# Substitutions in a nanobody against a YkuD domain-containing protein

The starting design is a nanobody that rests its framework against a loop of its target, a YkuD domain-containing protein, and runs its third binding loop, CDR3, along a target strand.

Target: MVLVSLAAASICFLGSCYPALVGNATPAGTFSLSPQRTLEPGYGGDVLVFHEDRQNLWAIHRVYTRNASEHRIDRLNDQRTEQRRSVTRGCINVMPEVYRKLVDCCSNDVLVIH

Starting nanobody: QLQLVESGGGLVQAGGSLRLSCTASGSADAMGWFRQGPGKEREFVAYIDLIDGSTYYADSVKGRFTISRDNAKNTLYLQMNSLKSEDTAVYYCAAEWDSDYAISRVWGKGTRVTVSS

Computed backbone of the complex, before any changes:
């Protein structure tokens, strides 16, 4: 089970918690993670999709840095949760090493966002 | 809504060549090709970054396929050389961009490629 707290802007799995970036459109609920290949290079080639409509993928992915004005890596390193909230739209960003750990253990696991 | 129209599929002998086209009705951050063979899952083939022009290929097609674009026609191409029977599939054009809510992705309807021995 993978747990995301919108209020704490954090992701927890395998007994450990890590900083995450979340947004105002990140949905709360229970989802299933599914790995999908992506084309946009800023995501690093694949993402863990948890929600999908006809034209949109809501996913956990490696921190997106192709818009430098957003300072997402700096925000992920910030201990203050308010710097990590309202950063994305609906997706959840994590540091690349956290993403690797998540894929290794949990790429098809249940995701709970609260 | 962004729309994608593929063309160029057909029947070709092994060792032959074929060029696929995909015309987009609007802008995206990246475009590329996926394919789905009979009884198989859809798999990645190639993409091009529409911002910086960089390309990437699946290992199975590297050296045989070339992705390119014509910005004036808003058209993506996939040049397929040295075709093998395992390249038989429906080829789907896809486009992606970072939207206000999520990762946005649109698919074309697909174009069928059949490689005969």
């Amino acid at each position: 089970m993978v747990l995301v707290s919108l209020a704490a802007a954090s992701i927890c799995f395998l007994g450990s918690c890590y900083p995450a970036l979340v947004g105002n459109a990140t949905p709360a609920g229970t989802f299933s993670l599914s790995p999908q290949r992506t084309l946009e290079p800023g995501y690093g080639g694949d993402v863990l999709v948890f929600h999908e409509d006809r034209q949109n993928l809501w996913a956990i992915h490696r921190v997106y840095t192709r818009n430098a004005s957003e300072h997402r890596i700096d925000r992920l390193n910030d201990q203050r949760t308010e710097q990590r909230r309202s950063v994305t739209r609906g997706c959840i960003n994590v540091m690349p090493e956290v993403y690797r750990k998540l894929v290794d253990c949990c790429s098809n696991d249940v995701l709970v966002i609260h | 809504q962004l729309q994608l129209v593929e063309s160029g599929g057909g029947l070709v002998q092994a060792g032959g060549s074929l060029r696929l086209s995909c015309t987009a009705s609007g802008s995206a951050d990246a475009m590329g090709w996926f394919r789905q063979g009979p009884g198989k899952e859809r798999e990645f083939v190639a993409y091009i970054d529409l911002i910086d022009g960089s390309t990437y290929y699946a290992d199975s097609v590297k050296g045989r396929f070339t992705i390119s674009r014509d910005n004036a026609k808003n058209t993506l191409y996939l040049q397929m050389n040295s075709l093998k029977s395992e390249d038989t599939a429906v080829y789907y054009c896809a486009a992606e961009w970072d939207s206000d809510y999520a990762i946005s992705r649109v698919w074309g309807k697909g174009t069928r490629v059949t490689v005969s021995s």

Numbering is sequential along each chain, not an antibody scheme. Binder Ala30, Phe34, Phe44, Tyr47 and Glu96 surround target Leu39, while binder Ile103 and Arg105 form backbone hydrogen bonds with target Leu57 and Gln55.

All structures and binding changes here are predictions, not measurements. Each mutant is compared with the parent sequence, the best design so far, and only improvements carry forward. Substitutions are always in the binder.

## p.Tyr47Ala

Problem: Should p.Tyr47Ala go into affinity maturation?

Solution: Yes; it is predicted to boost binding greatly. Tyr47 touches target Leu39 and Pro41. Alanine keeps only Leu39, while binder Tyr56 takes up Pro41, so removing the ring may let this loop settle better. Ala47 joins the parent sequence.

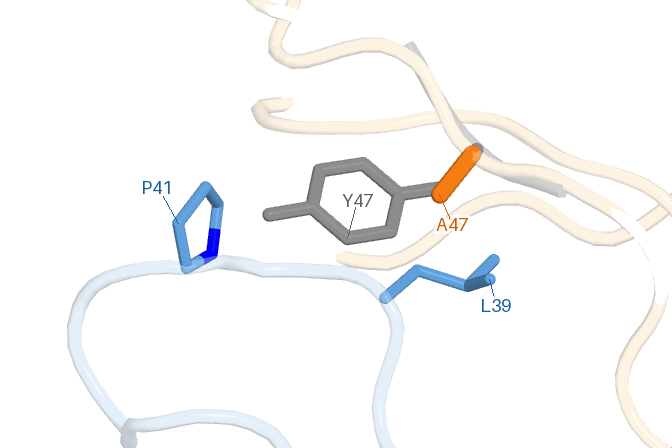
Substitution p.Tyr47Ala beside target Leu39 and Pro41, with the old side chain gray, the new orange and target residues blue. These views use one predicted model apiece and draw its polar contacts as dashes; a bond that most other predictions lack is treated as absent in the text.

## p.Ser99Ala and p.Arg105Thr

Problem: Suppose p.Ser99Ala and p.Arg105Thr are introduced. What happens to binding?

Solution: It is expected to weaken sharply, and no reliable pose emerges. Ser99 only grazes the target, whereas Arg105 bonds to the backbones of target Arg37 and Gln55, making arginine the likelier loss.

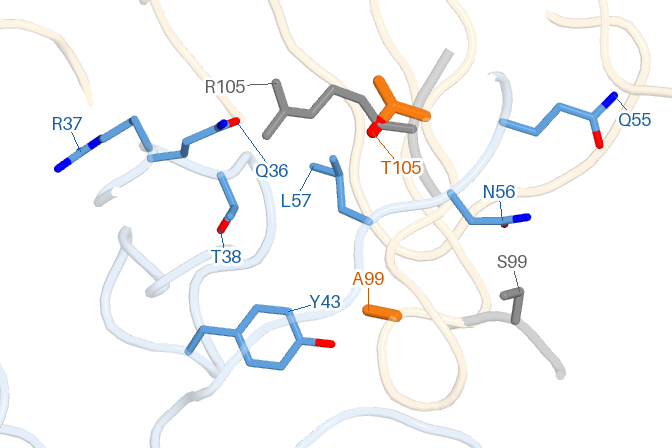
Substitutions p.Ser99Ala and p.Arg105Thr near target Arg37, Gln55 and Asn56.

## p.Gly32Trp and p.Ala47Arg

Problem: Does binding rise after p.Gly32Trp and p.Ala47Arg?

Solution: No, predicted binding falls steeply. Both small residues lie by target Leu39, which two bulky replacements may crowd, although the mutant's placement is uncertain.

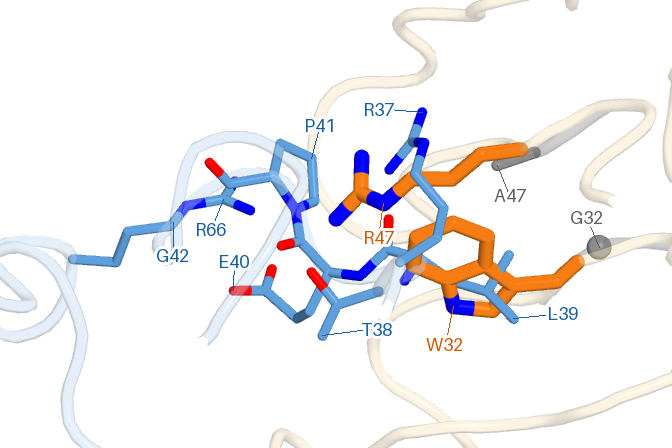
Substitutions p.Gly32Trp and p.Ala47Arg, laid onto the parent's pose near target Leu39 and Pro41.

## p.Tyr101Gln and p.Arg105Glu

Problem: What do p.Tyr101Gln and p.Arg105Glu mean for target engagement?

Solution: Much weaker engagement is predicted, with no dependable pose. Glutamine removes the ring lying against target Trp58, and glutamate cannot donate arginine's hydrogen bond to the target Arg37 backbone. Either could be responsible.

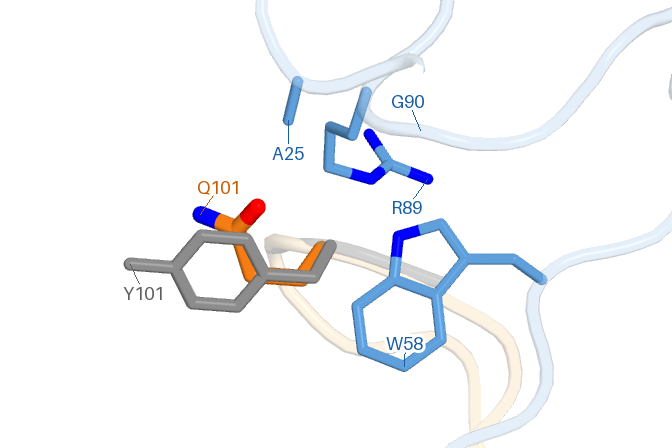
Substitution p.Tyr101Gln near target Trp58 and Gly90.

## p.Met31Trp and p.Glu96Thr

Problem: Would adopting p.Met31Trp with p.Glu96Thr improve our hit?

Solution: No, this is a large predicted setback, leaving the pose unresolved. Met31 merely brushes target Leu39, but Glu96 bonds to the backbone of target Leu39 and Glu40. Threonine may fall short of it, or tryptophan may not fit.

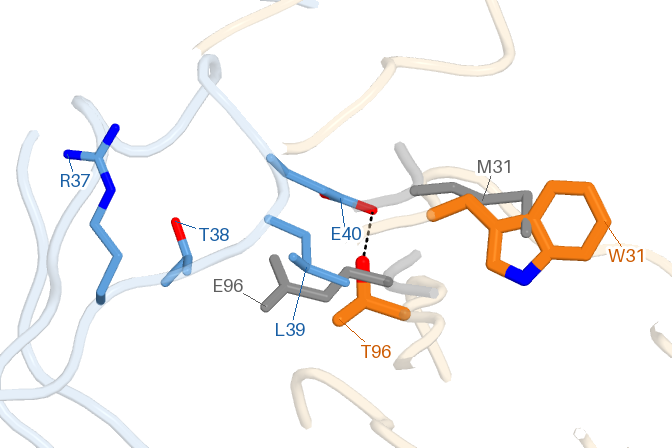
Substitutions p.Met31Trp and p.Glu96Thr near target Leu39 and Glu40.

## p.Ala30Thr and p.Trp97Asp

Problem: Should p.Ala30Thr and p.Trp97Asp enter affinity maturation?

Solution: No; they badly undermine modelled binding. Thr30 keeps target Leu39 but loses Glu40, and Asp97 gives up tryptophan's contact with target Gln55. Binder Ser104 also loses its bond to target Asn56, suggesting that CDR3 loosens.

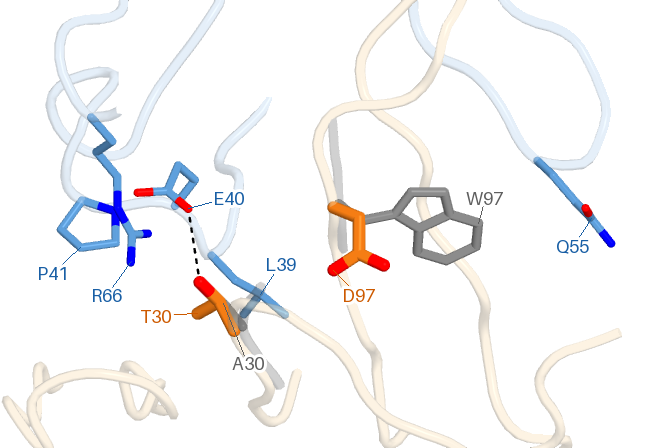
Substitutions p.Ala30Thr and p.Trp97Asp near target Leu39, Glu40 and Gln55.

## p.Trp97Asn and p.Ala102Tyr

Problem: Suppose the binder gains p.Trp97Asn and p.Ala102Tyr. How does binding respond?

Solution: It is predicted to weaken greatly. Tyr102 touches target Asn56 and Trp58 as alanine does, but Asn97 loses target Gln55. Both mutants lacking Trp97 fare poorly, which suggests that its ring matters, though neither isolates it.

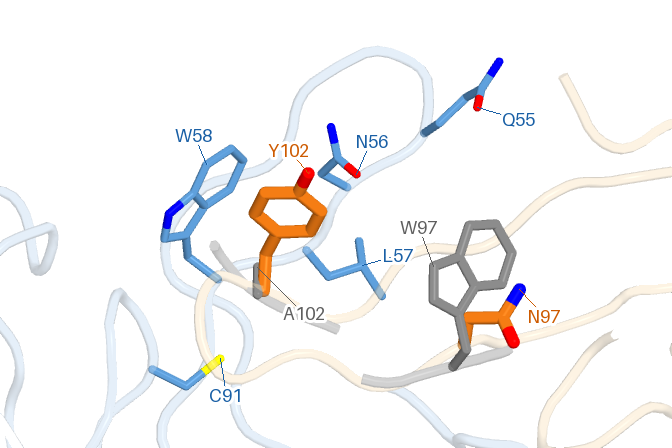
Substitutions p.Trp97Asn and p.Ala102Tyr near target Gln55, Asn56 and Trp58.

## p.Glu96Tyr

Problem: Does binding rise after p.Glu96Tyr?

Solution: No, computed binding drops sharply, and the binder cannot be placed reliably. Glu96 lies against target Thr38 and Leu39, where its carboxylate suits the backbone amides of target Leu39 and Glu40. A bulky phenol probably cannot reproduce that grip.

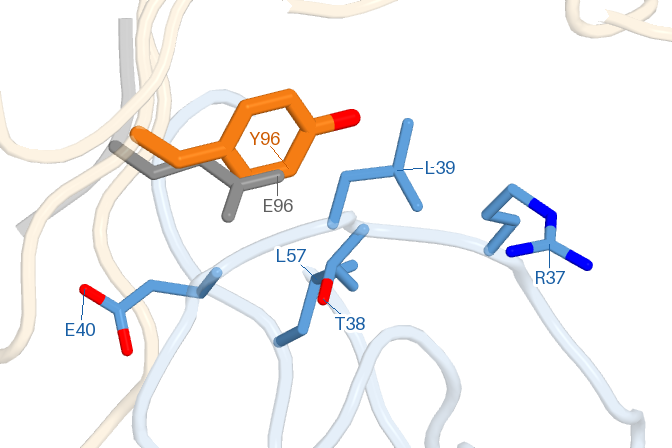
Substitution p.Glu96Tyr near target Thr38, Leu39 and Glu40.

## p.Ala47Val and p.Asp49Ser

Problem: How do p.Ala47Val and p.Asp49Ser affect engagement?

Solution: Far weaker engagement is expected. Val47 still touches target Leu39, but binder Tyr56 leaves target Pro41. Ser49 avoids a like charge at target Glu40 yet forfeits the salt bridge to target Arg66. That loss, valine's extra bulk or both may be to blame.

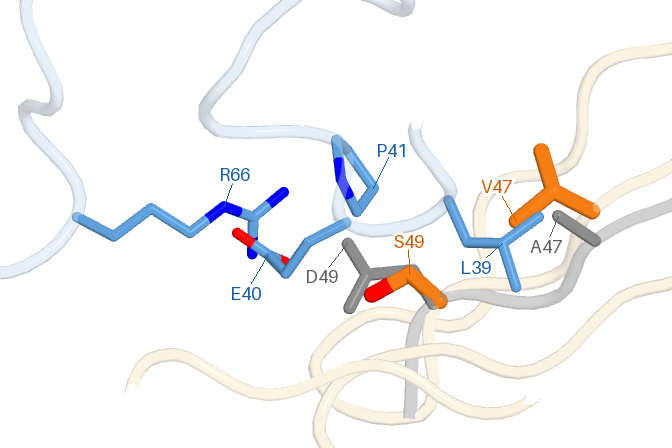
Substitutions p.Ala47Val and p.Asp49Ser near target Leu39, Pro41 and Arg66.

## p.Arg105Leu

Problem: Would swapping the parent sequence for the p.Arg105Leu mutant improve our hit?

Solution: No, it is a major predicted setback, without a trustworthy pose. Leucine could in principle keep the backbone pairing with target Gln55, but its side chain cannot bond to the target Arg37 backbone. Arginine's long, polar reach appears important.

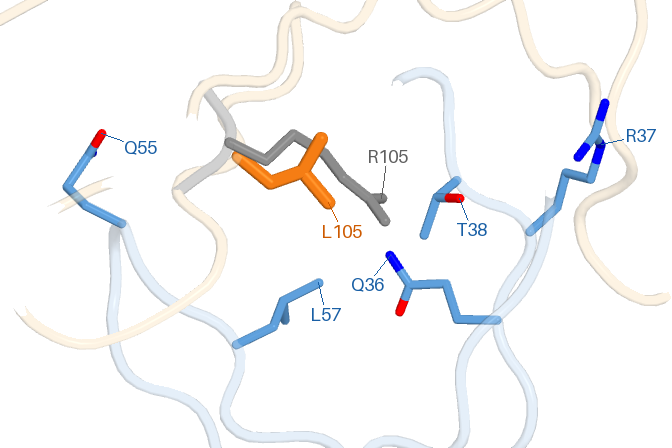
Substitution p.Arg105Leu near target Gln36, Arg37 and Gln55.

## p.Asp100Gly and p.Ser104Gly

Problem: Do p.Asp100Gly and p.Ser104Gly belong in affinity maturation?

Solution: Yes; they boost predicted binding. Position 100 trades a salt bridge with target Arg89 for a hydrogen bond from its own backbone. Position 104 loses its bond to target Asn56, while binder Arg105 gains contact with target Leu57. Glycine's flexibility may help CDR3 settle. Both substitutions join the parent sequence, their separate effects unknown.

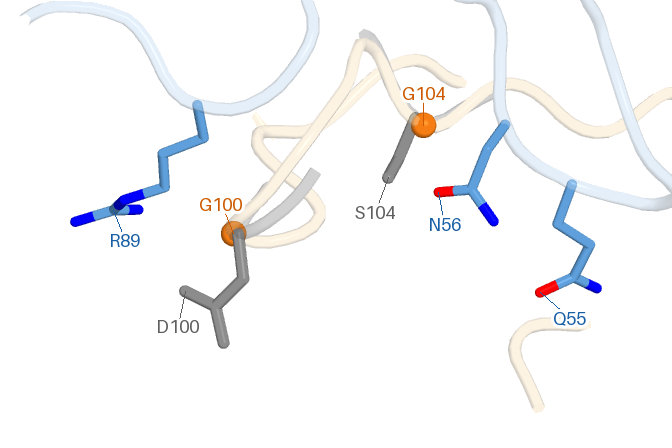
Substitutions p.Asp100Gly and p.Ser104Gly near target Asn56 and Arg89.

## p.Ser99His and p.Ile103Val

Problem: Suppose p.Ser99His and p.Ile103Val are made. What happens to binding?

Solution: It is expected to weaken. Ser99 now bonds to target Asn56, and histidine preserves that bond. Val103 keeps target Tyr43 and touches Leu57 but loses Val47 and Cys91, perhaps underfilling this hydrophobic patch.

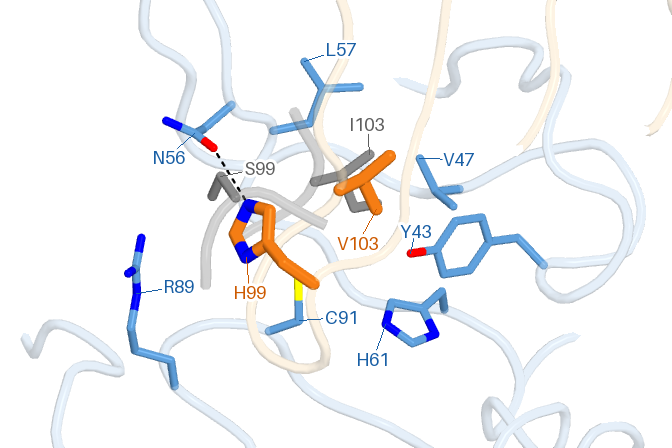
Substitutions p.Ser99His and p.Ile103Val near target Val47, Asn56 and Cys91.

## p.Ser99Met

Problem: Does binding rise after p.Ser99Met?

Solution: No, predicted binding falls. Methionine only skims target Asn56, losing serine's hydrogen bond, and binder Asp29 approaches the like-charged target Glu40. Both effects may contribute.

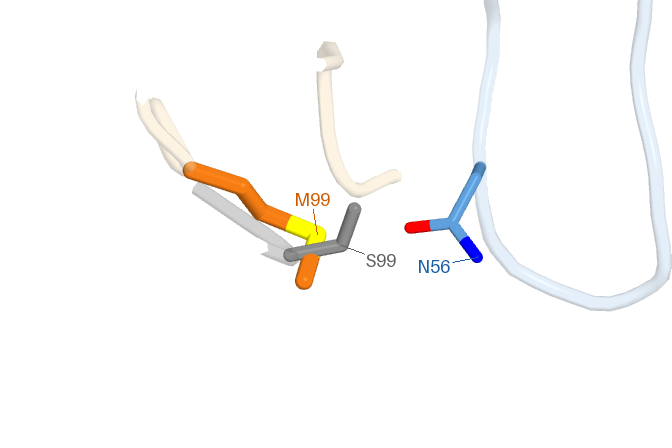
Substitution p.Ser99Met beside target Asn56.

## p.Ser99Glu and p.Gly100Tyr

Problem: What follows for engagement from p.Ser99Glu and p.Gly100Tyr?

Solution: Modelled engagement is much weaker. Glu99 loses the bond to target Asn56, and Tyr100 leans on target Arg89 without glycine's backbone hydrogen bond. The new packing apparently cannot repay those losses.

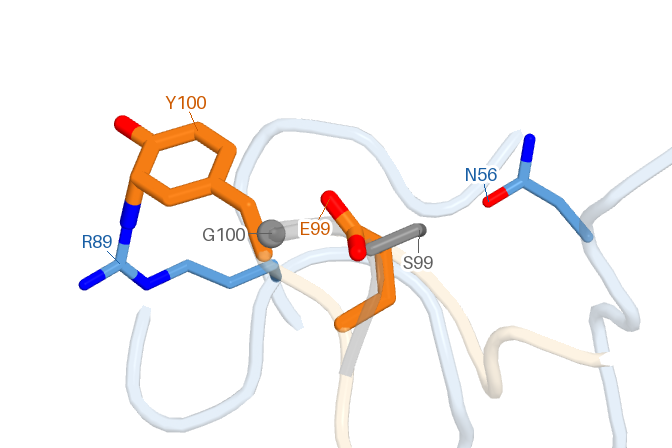
Substitutions p.Ser99Glu and p.Gly100Tyr near target Asn56 and Arg89.

## p.Ser99Ile and p.Ile103Asn

Problem: Would switching to p.Ser99Ile with p.Ile103Asn improve our hit?

Solution: No, a severe setback is predicted, and the pose is uncertain. Ile99 lacks the hydroxyl that bonds to target Asn56, and polar Asn103 probably suits target Tyr43, Val47 and Cys91 poorly.

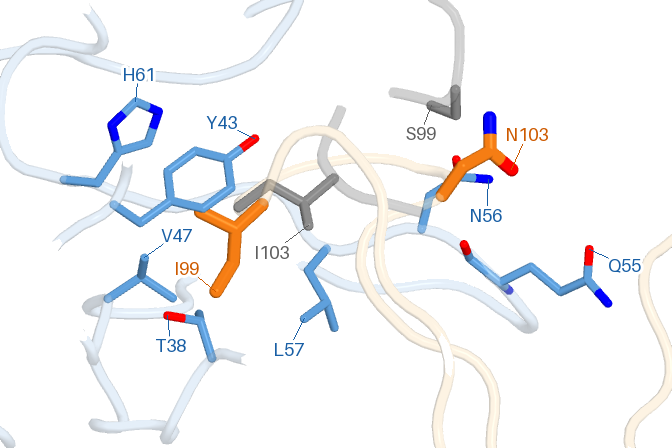
Substitutions p.Ser99Ile and p.Ile103Asn, laid onto the parent's pose near target Tyr43, Val47 and Asn56.

## p.Ser99Met and p.Ala102Leu

Problem: Should p.Ser99Met and p.Ala102Leu go into affinity maturation?

Solution: Yes; together they boost computed binding. Met99 exchanges the bond to target Asn56 for one from its backbone to target Arg89. Leu102 keeps alanine's partners, target Asn56 and Trp58, perhaps covering them more fully. Since p.Ser99Met alone is unfavorable, leucine makes the difference in this pairing. Both join the parent sequence.

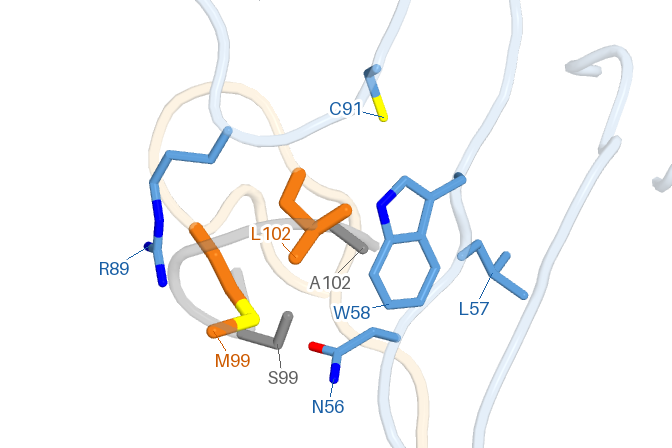
Substitutions p.Ser99Met and p.Ala102Leu near target Asn56, Trp58 and Arg89.

## p.Ala95Met and p.Ile103Leu

Problem: Suppose p.Ala95Met and p.Ile103Leu are introduced. How does binding change?

Solution: It is predicted to weaken. Position 95 hardly reaches target Leu39 either way. Leu103 retains target Tyr43 and Leu57 but, like valine, loses Val47 and Cys91, suggesting that isoleucine's shape matters.

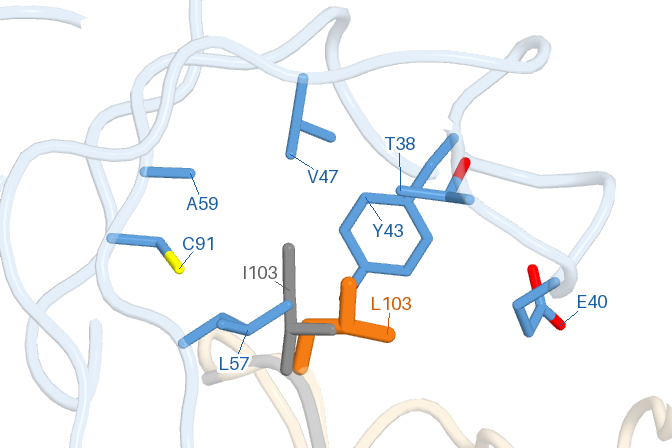
Substitution p.Ile103Leu near target Tyr43, Val47, Leu57 and Cys91.

## What this target wants from a binder

The best design carries p.Tyr47Ala, p.Ser99Met, p.Asp100Gly, p.Ala102Leu and p.Ser104Gly, and is predicted to bind far better than the start.

Final nanobody: QLQLVESGGGLVQAGGSLRLSCTASGSADAMGWFRQGPGKEREFVAAIDLIDGSTYYADSVKGRFTISRDNAKNTLYLQMNSLKSEDTAVYYCAAEWDMGYLIGRVWGKGTRVTVSS

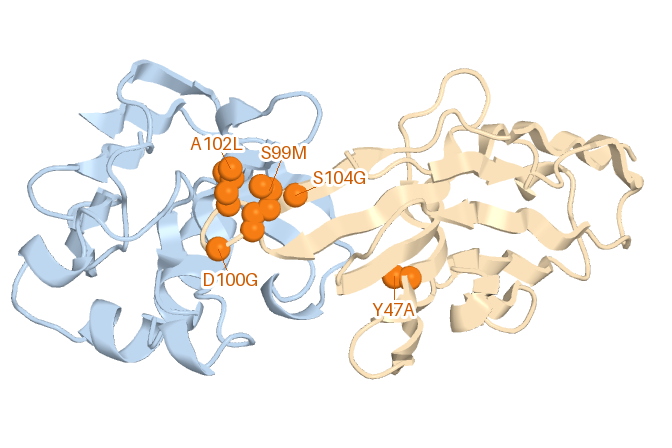
The final complex, with the target pale blue, the binder pale orange and changed side chains as orange spheres.

The predictions favor a binder that grips the target's backbone through Glu96 and Arg105, and surrounds target Leu39 with Phe34, Phe44 and a small Ala47. They also favor leucine at 102 against target Trp58, at least alongside Met99.

Paired substitutions give less direct support for binder Ile103 in the hydrophobic patch, Asp49 opposite target Arg66, tryptophan at 97, and glycines at 100 and 104. The predictions argue against adding bulk around target Leu39, reshaping binder Ile103 and, most clearly, replacing binder Glu96 or Arg105 with side chains that cannot make their hydrogen bonds.